The starting design was a 67-residue minibinder that laid two helices across the β-strands of its target, pyridoxamine 5'-phosphate oxidase from Actinomycetota.

Target sequence: MSGAGDGITILPVHECWDLMKSVTLGRLVTSVDGRPQIFPVNFVVQRRTVLFRTAEGTKLVSTAINHKVLFEVDDHTSSEGWSVIVEGRARSMRTDEEIAEAESAHLLTWTATEKTHYVRILPDAVTGRRFQFGPPGQE

Starting design: DDDDEDVILELIRAFYRFFQPSYSSGNPDHDAFFLDIVARLARAFSDSGKDYDASFDENGRLVLRRI

Predicted starting complex, target first:
Amino acid sequence: MSGAGDGITILPVHECWDLMKSVTLGRLVTSVDGRPQIFPVNFVVQRRTVLFRTAEGTKLVSTAINHKVLFEVDDHTSSEGWSVIVEGRARSMRTDEEIAEAESAHLLTWTATEKTHYVRILPDAVTGRRFQFGPPGQE
Amino acid sequence: DDDDEDVILELIRAFYRFFQPSYSSGNPDHDAFFLDIVARLARAFSDSGKDYDASFDENGRLVLRRI
């Protein structure tokens, strides 16, 4: 009997990171004086961090860098959905070595702007869940 | 001091706009999935150890309650 109490699975951390690799869009949540800001970002997973590029001088940059942030990623099909929340701290990549590593993530297929920041979310906690949808629990 | 609830509701409304096409679809499984994300984000954002329950009221509006 699948589905009785089985419709929701708590995901181990390694699976959270693997699932995040299957999509390219996530939601960065920052806080300014306790007020939330939400930014859609195109990202990659690199070495169990979240990496994205953003334009210099944006509200995203000023509210995220060197602060605690949340990053949420989800996807679904007709039969299941999953979601991962990363709690962490956002850092701007500054040294030549940091930038070279970030560039290996192939984000360049995404953006071509000249004055951009690579931003990395260094995770403090990763949690995830999977939901089963629809009638298959009647098997 | 419950202005935290107003701020967390602001987060949820902003998150809701990004889910715009699929929120409260009338499909209970999709709704439960969405509501779970909302509750988990509220908990994480509050940074206070509070847990939240998310639901849709009689009018289909998103409601967030501390538990």
């Amino acid at each position: 009997m699948s589905g009785a109490g089985d419709g929701i699975t708590i995901l181990p951390v390694h699976e959270c990171w693997d699932l995040m690799k299957s999509v390219t869009l996530g939601r960065l949540v920052t806080s300014v004086d306790g007020r939330p800001q939400i930014f859609p970002v195109n990202f990659v997973v690199q070495r169990r961090t979240v990496l994205f590029r953003t334009a210099e001088g944006t509200k995203l940059v000023s509210t995220a860098i060197n602060h605690k942030v949340l990053f949420e990623v989800d996807d679904h099909t007709s039969s299941e959905g999953w979601s991962v929340i990363v709690e962490g701290r956002a850092r701007s990549m500054r040294t030549d070595e940091e930038i070279a590593e970030a560039e290996s993530a192939h984000l360049l297929t995404w953006t071509a702007t000249e004055k951009t920041h690579y931003v990395r979310i260094l995770p403090d906690a990763v949690t995830g869940r999977r939901f089963q949808f629809g009638p298959p629990g009647q098997e | 001091d419950d202005d935290d609830e107003d701020v967390i509701l602001e987060l949820i409304r902003a998150f809701y706009r990004f889910f715009q096409p699929s929120y409260s679809s009338g499909n209970p499984d999709h709704d439960a999935f969405f509501l779970d994300i909302v509750a988990r984000l509220a908990r994480a954002f509050s940074d206070s150890g509070k847990d939240y329950d998310a639901s849709f009221d009689e009018n289909g509006r998103l409601v967030l309650r501390r538990i």

The binder's first helix rested against the target's Pro36, Ile38 and Pro40. Its second ran from the target's Phe131 and Phe133, past Ser83 and Ile85, to Leu70. All structures and outcomes here were computed, with each interface judged from a prediction rather than measured. Each step made substitutions in the template, the best design up to that point.

## Step 1: positions 15, 33 and 37

Serine went in place of Phe15, glutamate in place of Phe33 and histidine in place of Ile37. The originals touched the target's Arg27, Phe131 and Asp74, respectively, among others. Per the model, binding moved sharply downward, leaving no reliable pose. Losing so much nonpolar surface probably undermined both helices' packing.

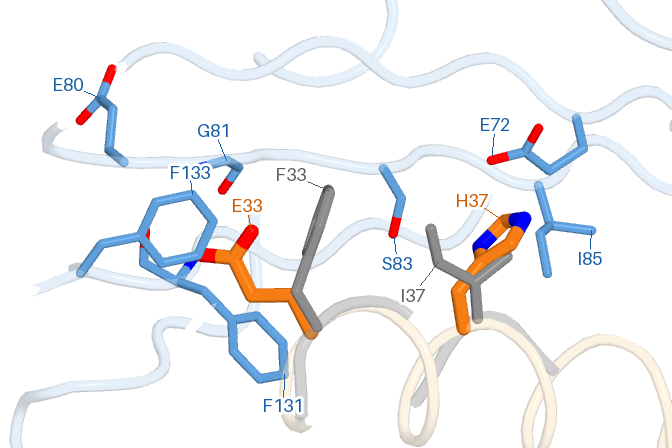
Binder Glu33 and His37 overlaid on the earlier pose near the target's Glu72, Ser83 and Phe131, with old side chains gray, new ones orange and target residues blue. Throughout, dashed lines are the polar contacts of just the one model drawn; the text follows the consensus of the predictions, so the two can differ.

## Step 2: positions 29, 40 and 45

Tyrosine went in place of Asp29, glutamine in place of Arg40 and histidine in place of Phe45. Asp29 had hydrogen-bonded to the target's Gly134 backbone and Arg40 to its Ser83, while Phe45 covered its Val29 and Pro36. This variant was a drop, with far weaker predicted binding and no trustworthy placement. Disturbing the second helix at both ends and the middle may explain it.

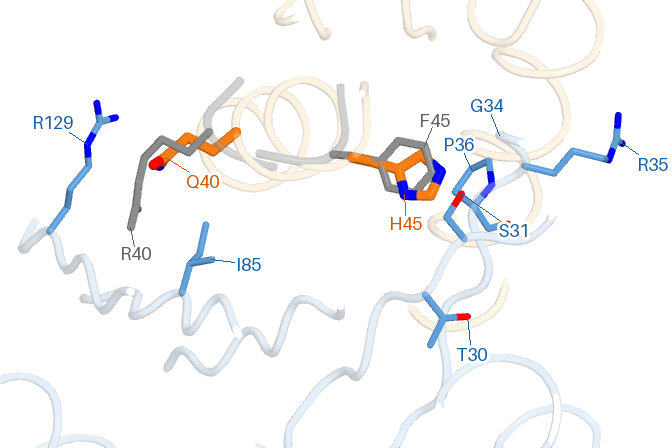
Binder His45 and Gln40 with the target's Ser31, Pro36, Ile85 and Arg129.

## Step 3: positions 14, 37 and 41

Isoleucine went in place of Ala14, valine in place of Ile37 and serine in place of Leu41. Ala14 had touched the target's Ile38, and the other two its Glu72. What followed was much looser predicted binding, with an uncertain pose. Shortening neighboring side chains plausibly hollowed out the interface.

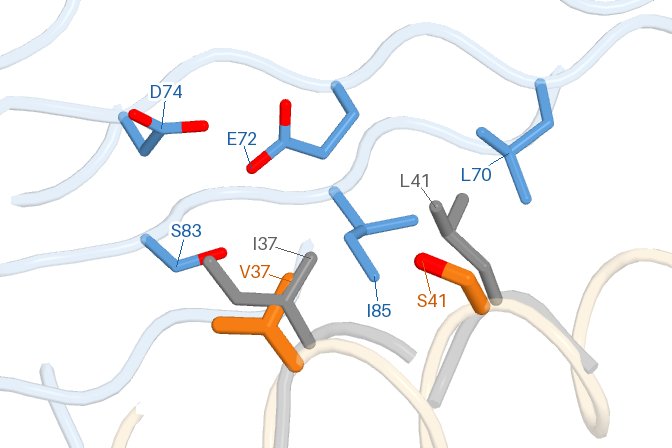
Binder Val37 and Ser41 with the target's Glu72, Ser83 and Ile85.

## Step 4: positions 18 and 37

Histidine went in place of Phe18, which lay against the target's Ile38 and Pro40, and serine in place of Ile37, which met its Glu72, Asp74 and Ser83. The variant was predicted to bind far worse and could not be placed reliably. Both substitutions made nonpolar contacts polar, and either could be responsible.

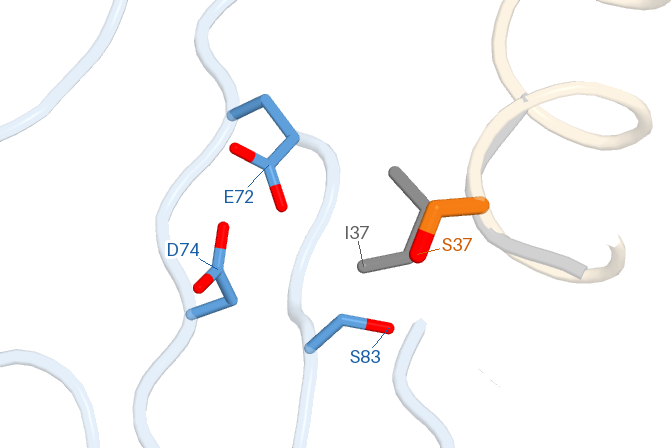
Binder Ser37 overlaid on the earlier pose beside the target's Glu72, Asp74 and Ser83.

## Step 5: positions 14 and 29

Tryptophan went in place of Ala14, beside the target's Ile38, and leucine in place of Asp29, which met its Phe133 and Gly134. Modelled binding moved downward. Leu29 kept the packing but lost the hydrogen bond. Trp14 still touched the target's Ile38, while the binder's Phe18 no longer did, perhaps crowded out.

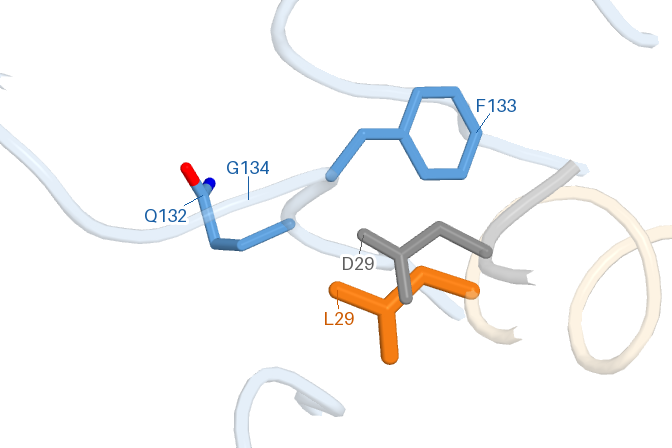
Binder Leu29 with the target's Gln132, Phe133 and Gly134.

## Step 6: positions 11, 18 and 45

Isoleucine went in place of Leu11, and tyrosine in place of both Phe18 and Phe45. Together, the originals covered the target's Val29, Pro36, Ile38 and Pro40. The predicted verdict was no gain, no loss, so the template stayed.

Tyr45 hydrogen-bonded to the target's Ser31 and the backbone of its Gly34 and Arg35. But Ile11 only grazed the target's Pro36, and Tyr18 left its Ile38. New bonds may have offset lost packing.

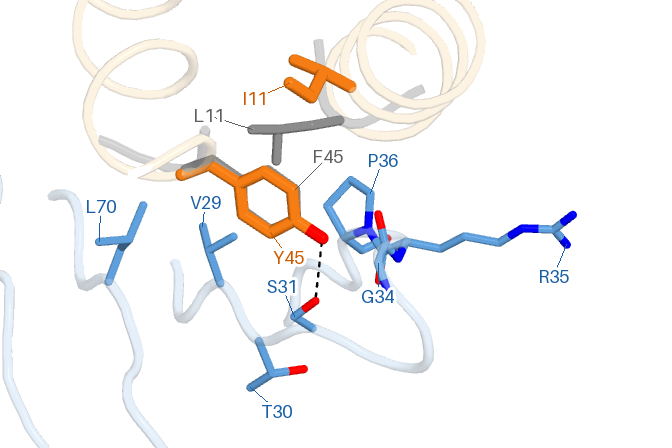
Binder Tyr45 and Ile11 with the target's Val29, Ser31, Gly34 and Pro36.

## Step 7: positions 10 and 37

Aspartate went in place of Glu10, which rested on the target's Pro36, and methionine in place of Ile37, over its Glu72, Asp74 and Ser83. The result was looser predicted binding. Met37 kept the same partners, whereas the shorter Asp10 hardly reached the proline. Lost reach or methionine's flexibility could be the cost.

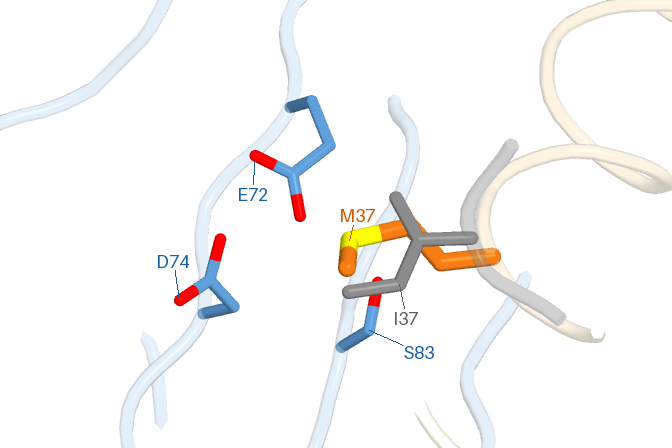
Binder Met37 with the target's Glu72, Asp74 and Ser83.

## Step 8: positions 14 and 19

Glutamine went in place of Ala14, next to the target's Ile38, and tryptophan in place of Phe19, against its Asp74. The variant was predicted to bind better and became the template.

Both kept their packing, and Gln14 added a hydrogen bond to the target's Pro36 backbone. An amide suits exposed strand backbone, though the larger ring may also have helped. The gain came despite losing the binder's Asp47 salt bridge to the target's Lys68.

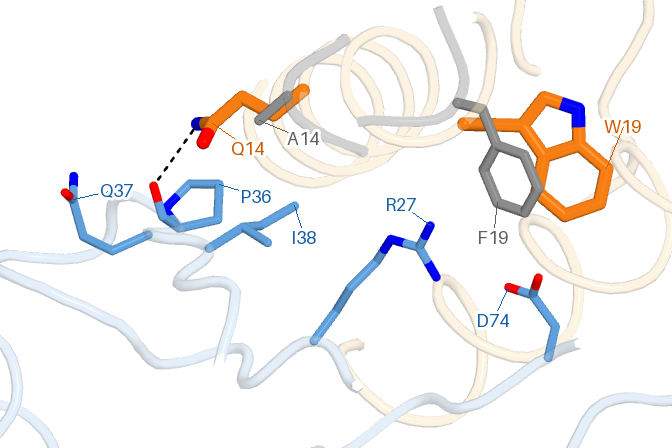
Binder Gln14 and Trp19 with the target's Pro36, Ile38 and Asp74.

## Step 9: positions 33 and 36

Histidine went in place of Phe33, which sat among the target's Gly81, Trp82 and Phe131, and tyrosine in place of Asp36, salt-bridged to its Arg129. Per the model, binding fell steeply, with no dependable pose. Giving up both a hydrophobic contact and a charge pair was probably too much.

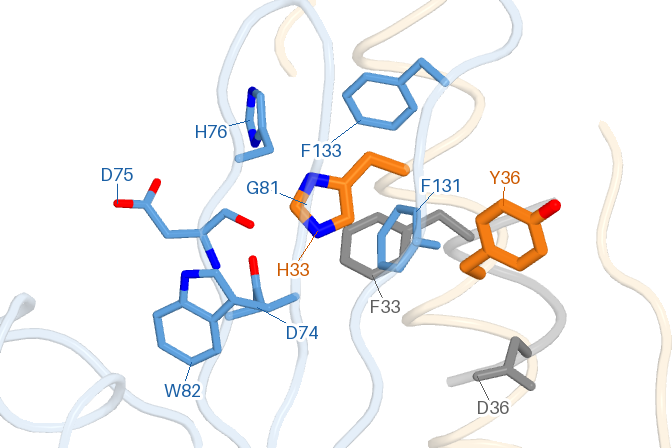
Binder His33 and Tyr36 with the target's Gly81, Trp82, Phe131 and Phe133.

## Step 10: positions 7 and 18

Isoleucine went in place of Val7, on the target's Pro36, and threonine in place of Phe18, on its Ile38 and Pro40. This one was a drop, predicted to bind worse. Ile7 made only glancing contact, and Thr18 traded the ring's partners for hydrogen bonds with the target's Arg27. These apparently did not repay the lost packing.

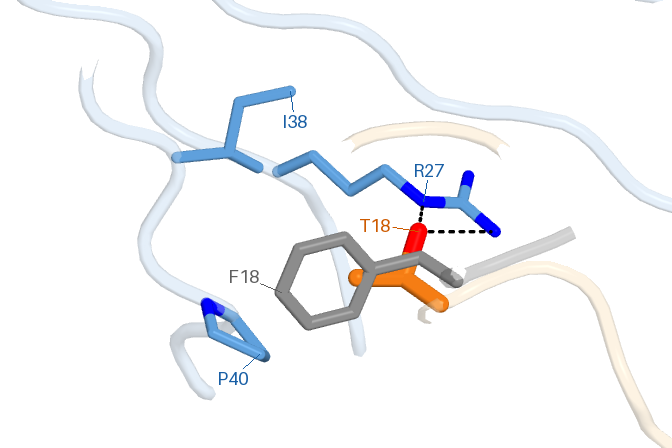
Binder Thr18 with the target's Arg27, Ile38 and Pro40.

## Step 11: positions 44 and 45

Proline went in place of Ala44, whose backbone bonded to the target's Lys68, and methionine in place of Phe45, over its Val29, Ser31 and Pro36. Much looser predicted binding followed. Both new residues touched only the target's Leu70. Proline may have distorted the helix, and methionine lacked the ring's broad face.

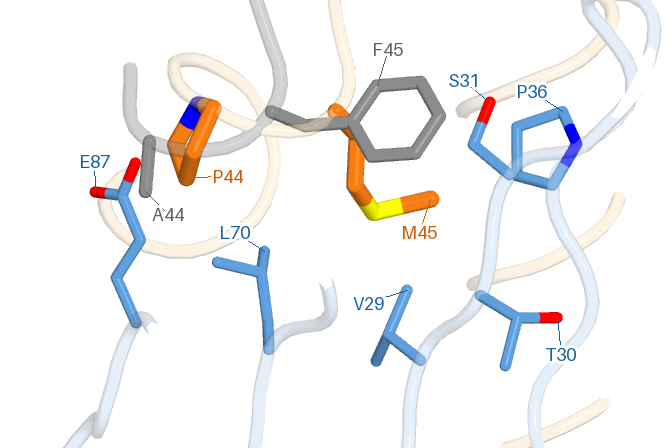
Binder Met45 and Pro44 with the target's Val29, Pro36, Leu70 and Glu87.

## Step 12: positions 29 and 32

Proline went in place of Asp29, bonded to the target's Gly134, and valine in place of Ala32, which brushed its Phe131. The variant was expected to bind worse. Pro29 still met the target's Phe133, but Val32 found no stable partner. As in step 5, the missing hydrogen bond was a plausible cause.

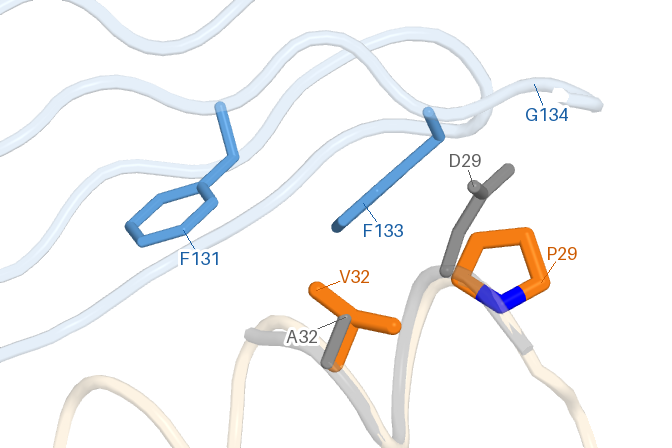
Binder Pro29 and Val32 with the target's Phe131, Phe133 and Gly134.

## Step 13: positions 23, 36 and 44

Arginine went in place of Tyr23, tyrosine in place of Asp36 and isoleucine in place of Ala44. Tyr23 had hydrogen-bonded to the target's Asp74 and His76, Asp36 paired with its Arg129, and Ala44 sat against its Leu70 and Glu87. Computed binding moved far downward, and the pose was doubtful. Lost polar partners or crowding at position 44 could explain it.

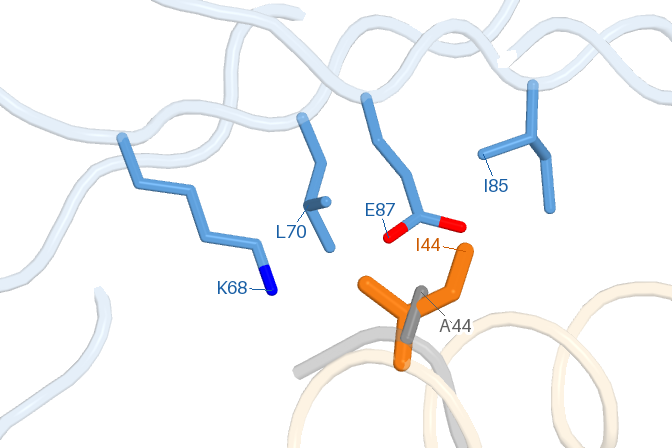
Binder Ile44 overlaid on the earlier pose near the target's Lys68, Leu70 and Glu87.

## Step 14: positions 19, 22 and 40

Arginine went in place of Trp19, alanine in place of Ser22 and lysine in place of Arg40. Trp19 had covered the target's Asp74, Ser22 skimmed its His76, and Arg40 bonded to its Ser83 and Thr127. It was a drop, predicted to bind far worse and lacking a credible pose. Lysine keeps arginine's charge but not its forked bonding group, which may have mattered alongside the lost ring.

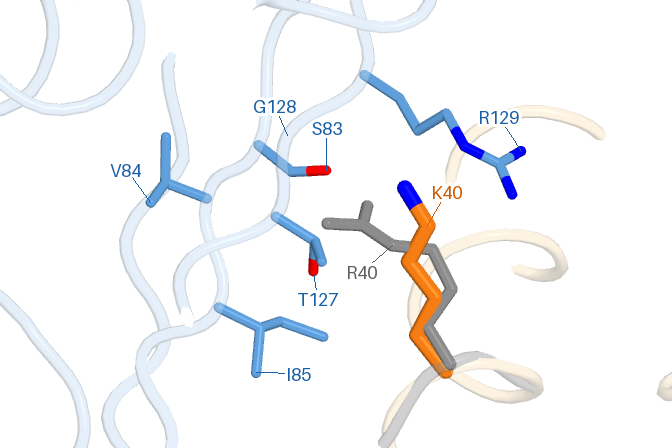
Binder Lys40 overlaid on the earlier pose near the target's Ser83, Thr127 and Arg129.

## Step 15: positions 10, 18 and 37

Glutamine went in place of Glu10, asparagine in place of Phe18 and tyrosine in place of Ile37. Glu10 had paired with the target's Arg35, Phe18 covered its Ile38, and Ile37 met its Glu72. Predicted binding loosened greatly, without a convincing placement. Tyrosine may have been too bulky, though a charge pair and nonpolar packing were also at stake.

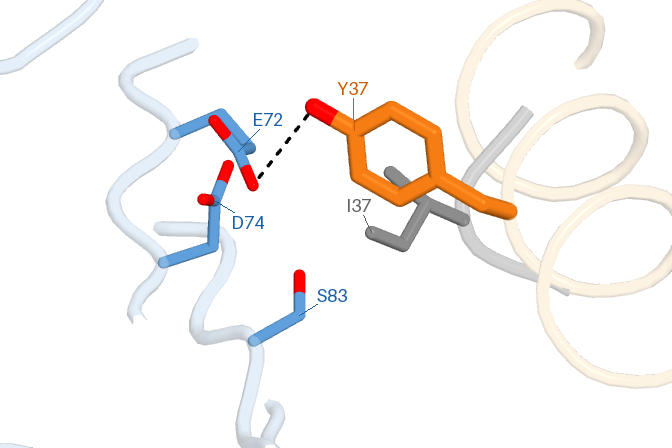
Binder Tyr37 with the target's Glu72, Asp74 and Ser83.

## Step 16: positions 10, 11 and 44

Arginine went in place of Glu10, valine in place of Leu11 and glutamine in place of Ala44. The originals' partners included the target's Arg35, Val29 and Glu87, respectively. The variant was predicted to bind far worse. All those contacts vanished, as did the binder's Gln14 hydrogen bond. Arg10 held no lasting contact, possibly repelled by the target's Arg35.

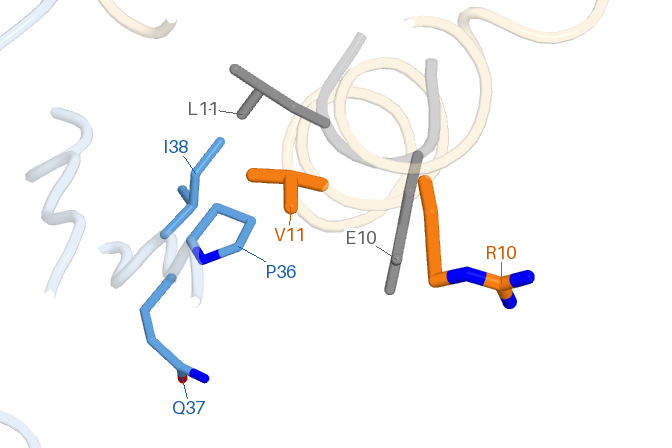
Binder Val11 and Arg10 near the target's Pro36 and Ile38, with the old binder overlaid on the new pose.

## Step 17: positions 15, 22 and 33

Leucine went in place of both Phe15 and Phe33, and lysine in place of Ser22. Phe15 had lain against the target's Arg27 and Glu72, Ser22 near its His76, and Phe33 between its Gly81 and Phe133. Per the model, binding moved downward.

Lys22 formed a salt bridge with the target's Asp74, although close to its like-charged Arg27. Leu33 kept part of the old packing, and Leu15 only brushed its neighbors. Thinner packing may have outweighed the charge pair.

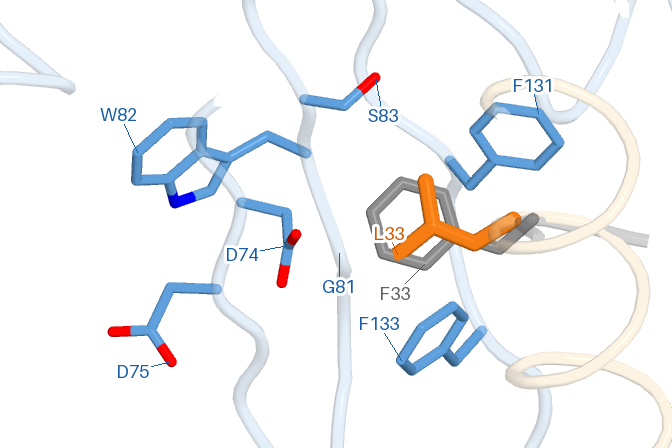
Binder Leu33 with the target's Gly81, Trp82, Phe131 and Phe133.

## Step 18: positions 22, 33 and 45

Lysine went in place of Ser22, leucine in place of Phe33 and tyrosine in place of Phe45. The originals met the target's His76, Phe131 and Pro36, respectively. This variant was a keeper, predicted to bind better.

Lys22 again paired with the target's Asp74, and Leu33 touched its Gly81 and Phe131. Tyr45 kept most of the ring's packing while hydrogen-bonding to the target's Ser31 and Gly34 backbone. The contrast with step 17 suggests that keeping Phe15, adding the hydroxyl, or both made the difference.

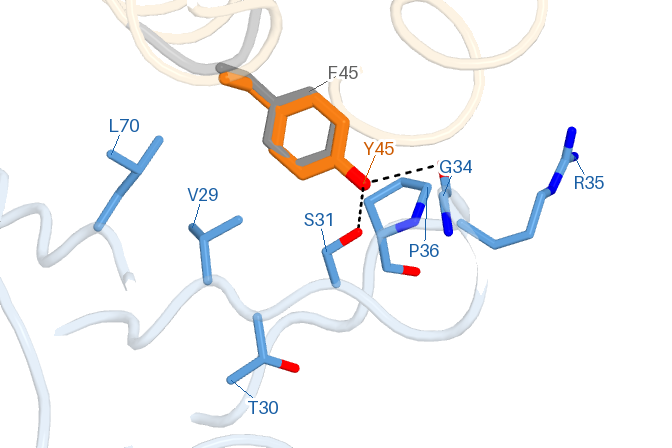
Binder Tyr45 with the target's Val29, Ser31, Gly34 and Pro36.

## What the target wants

The best design came from step 18 and carried Gln14, Trp19, Lys22, Leu33 and Tyr45. Its interface was confidently modelled, with predicted binding far better than at the start.

Final design: DDDDEDVILELIRQFYRFWQPKYSSGNPDHDALFLDIVARLARAYSDSGKDYDASFDENGRLVLRRI

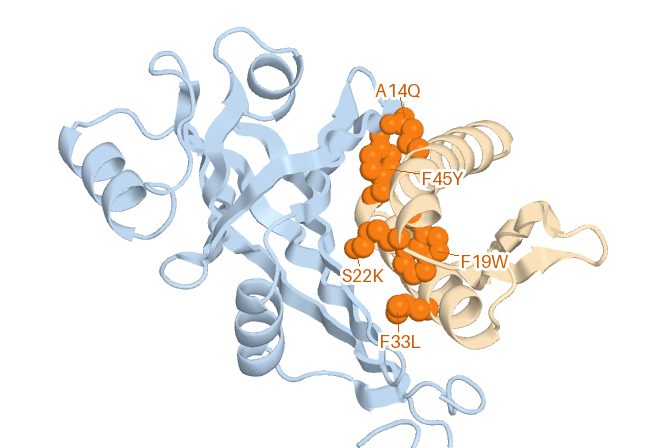
The final complex, with the target pale blue, the binder pale orange and side chains changed from the start as orange spheres.

No substitution was tested alone, so these preferences are inferences. The predictions favor a nonpolar binder core: Leu11 and Phe18 over the target's Ile38, aromatics at 15 and 19, Ile37 and Leu41 over its Glu72, and leucine or phenylalanine at 33 against its Phe131.

Around that core, they favor polar groups with specific partners. The binder's Gln14, Asp29 and Tyr45 reach target backbone, Lys22 and Tyr23 meet the target's Asp74, Asp36 pairs with its Arg129, and Arg40 bonds to its Ser83 and Thr127.

The predictions argue against shrinking the core or making it polar, reversing the charge at binder position 10, putting proline in the second helix, and enlarging the binder's Ala44.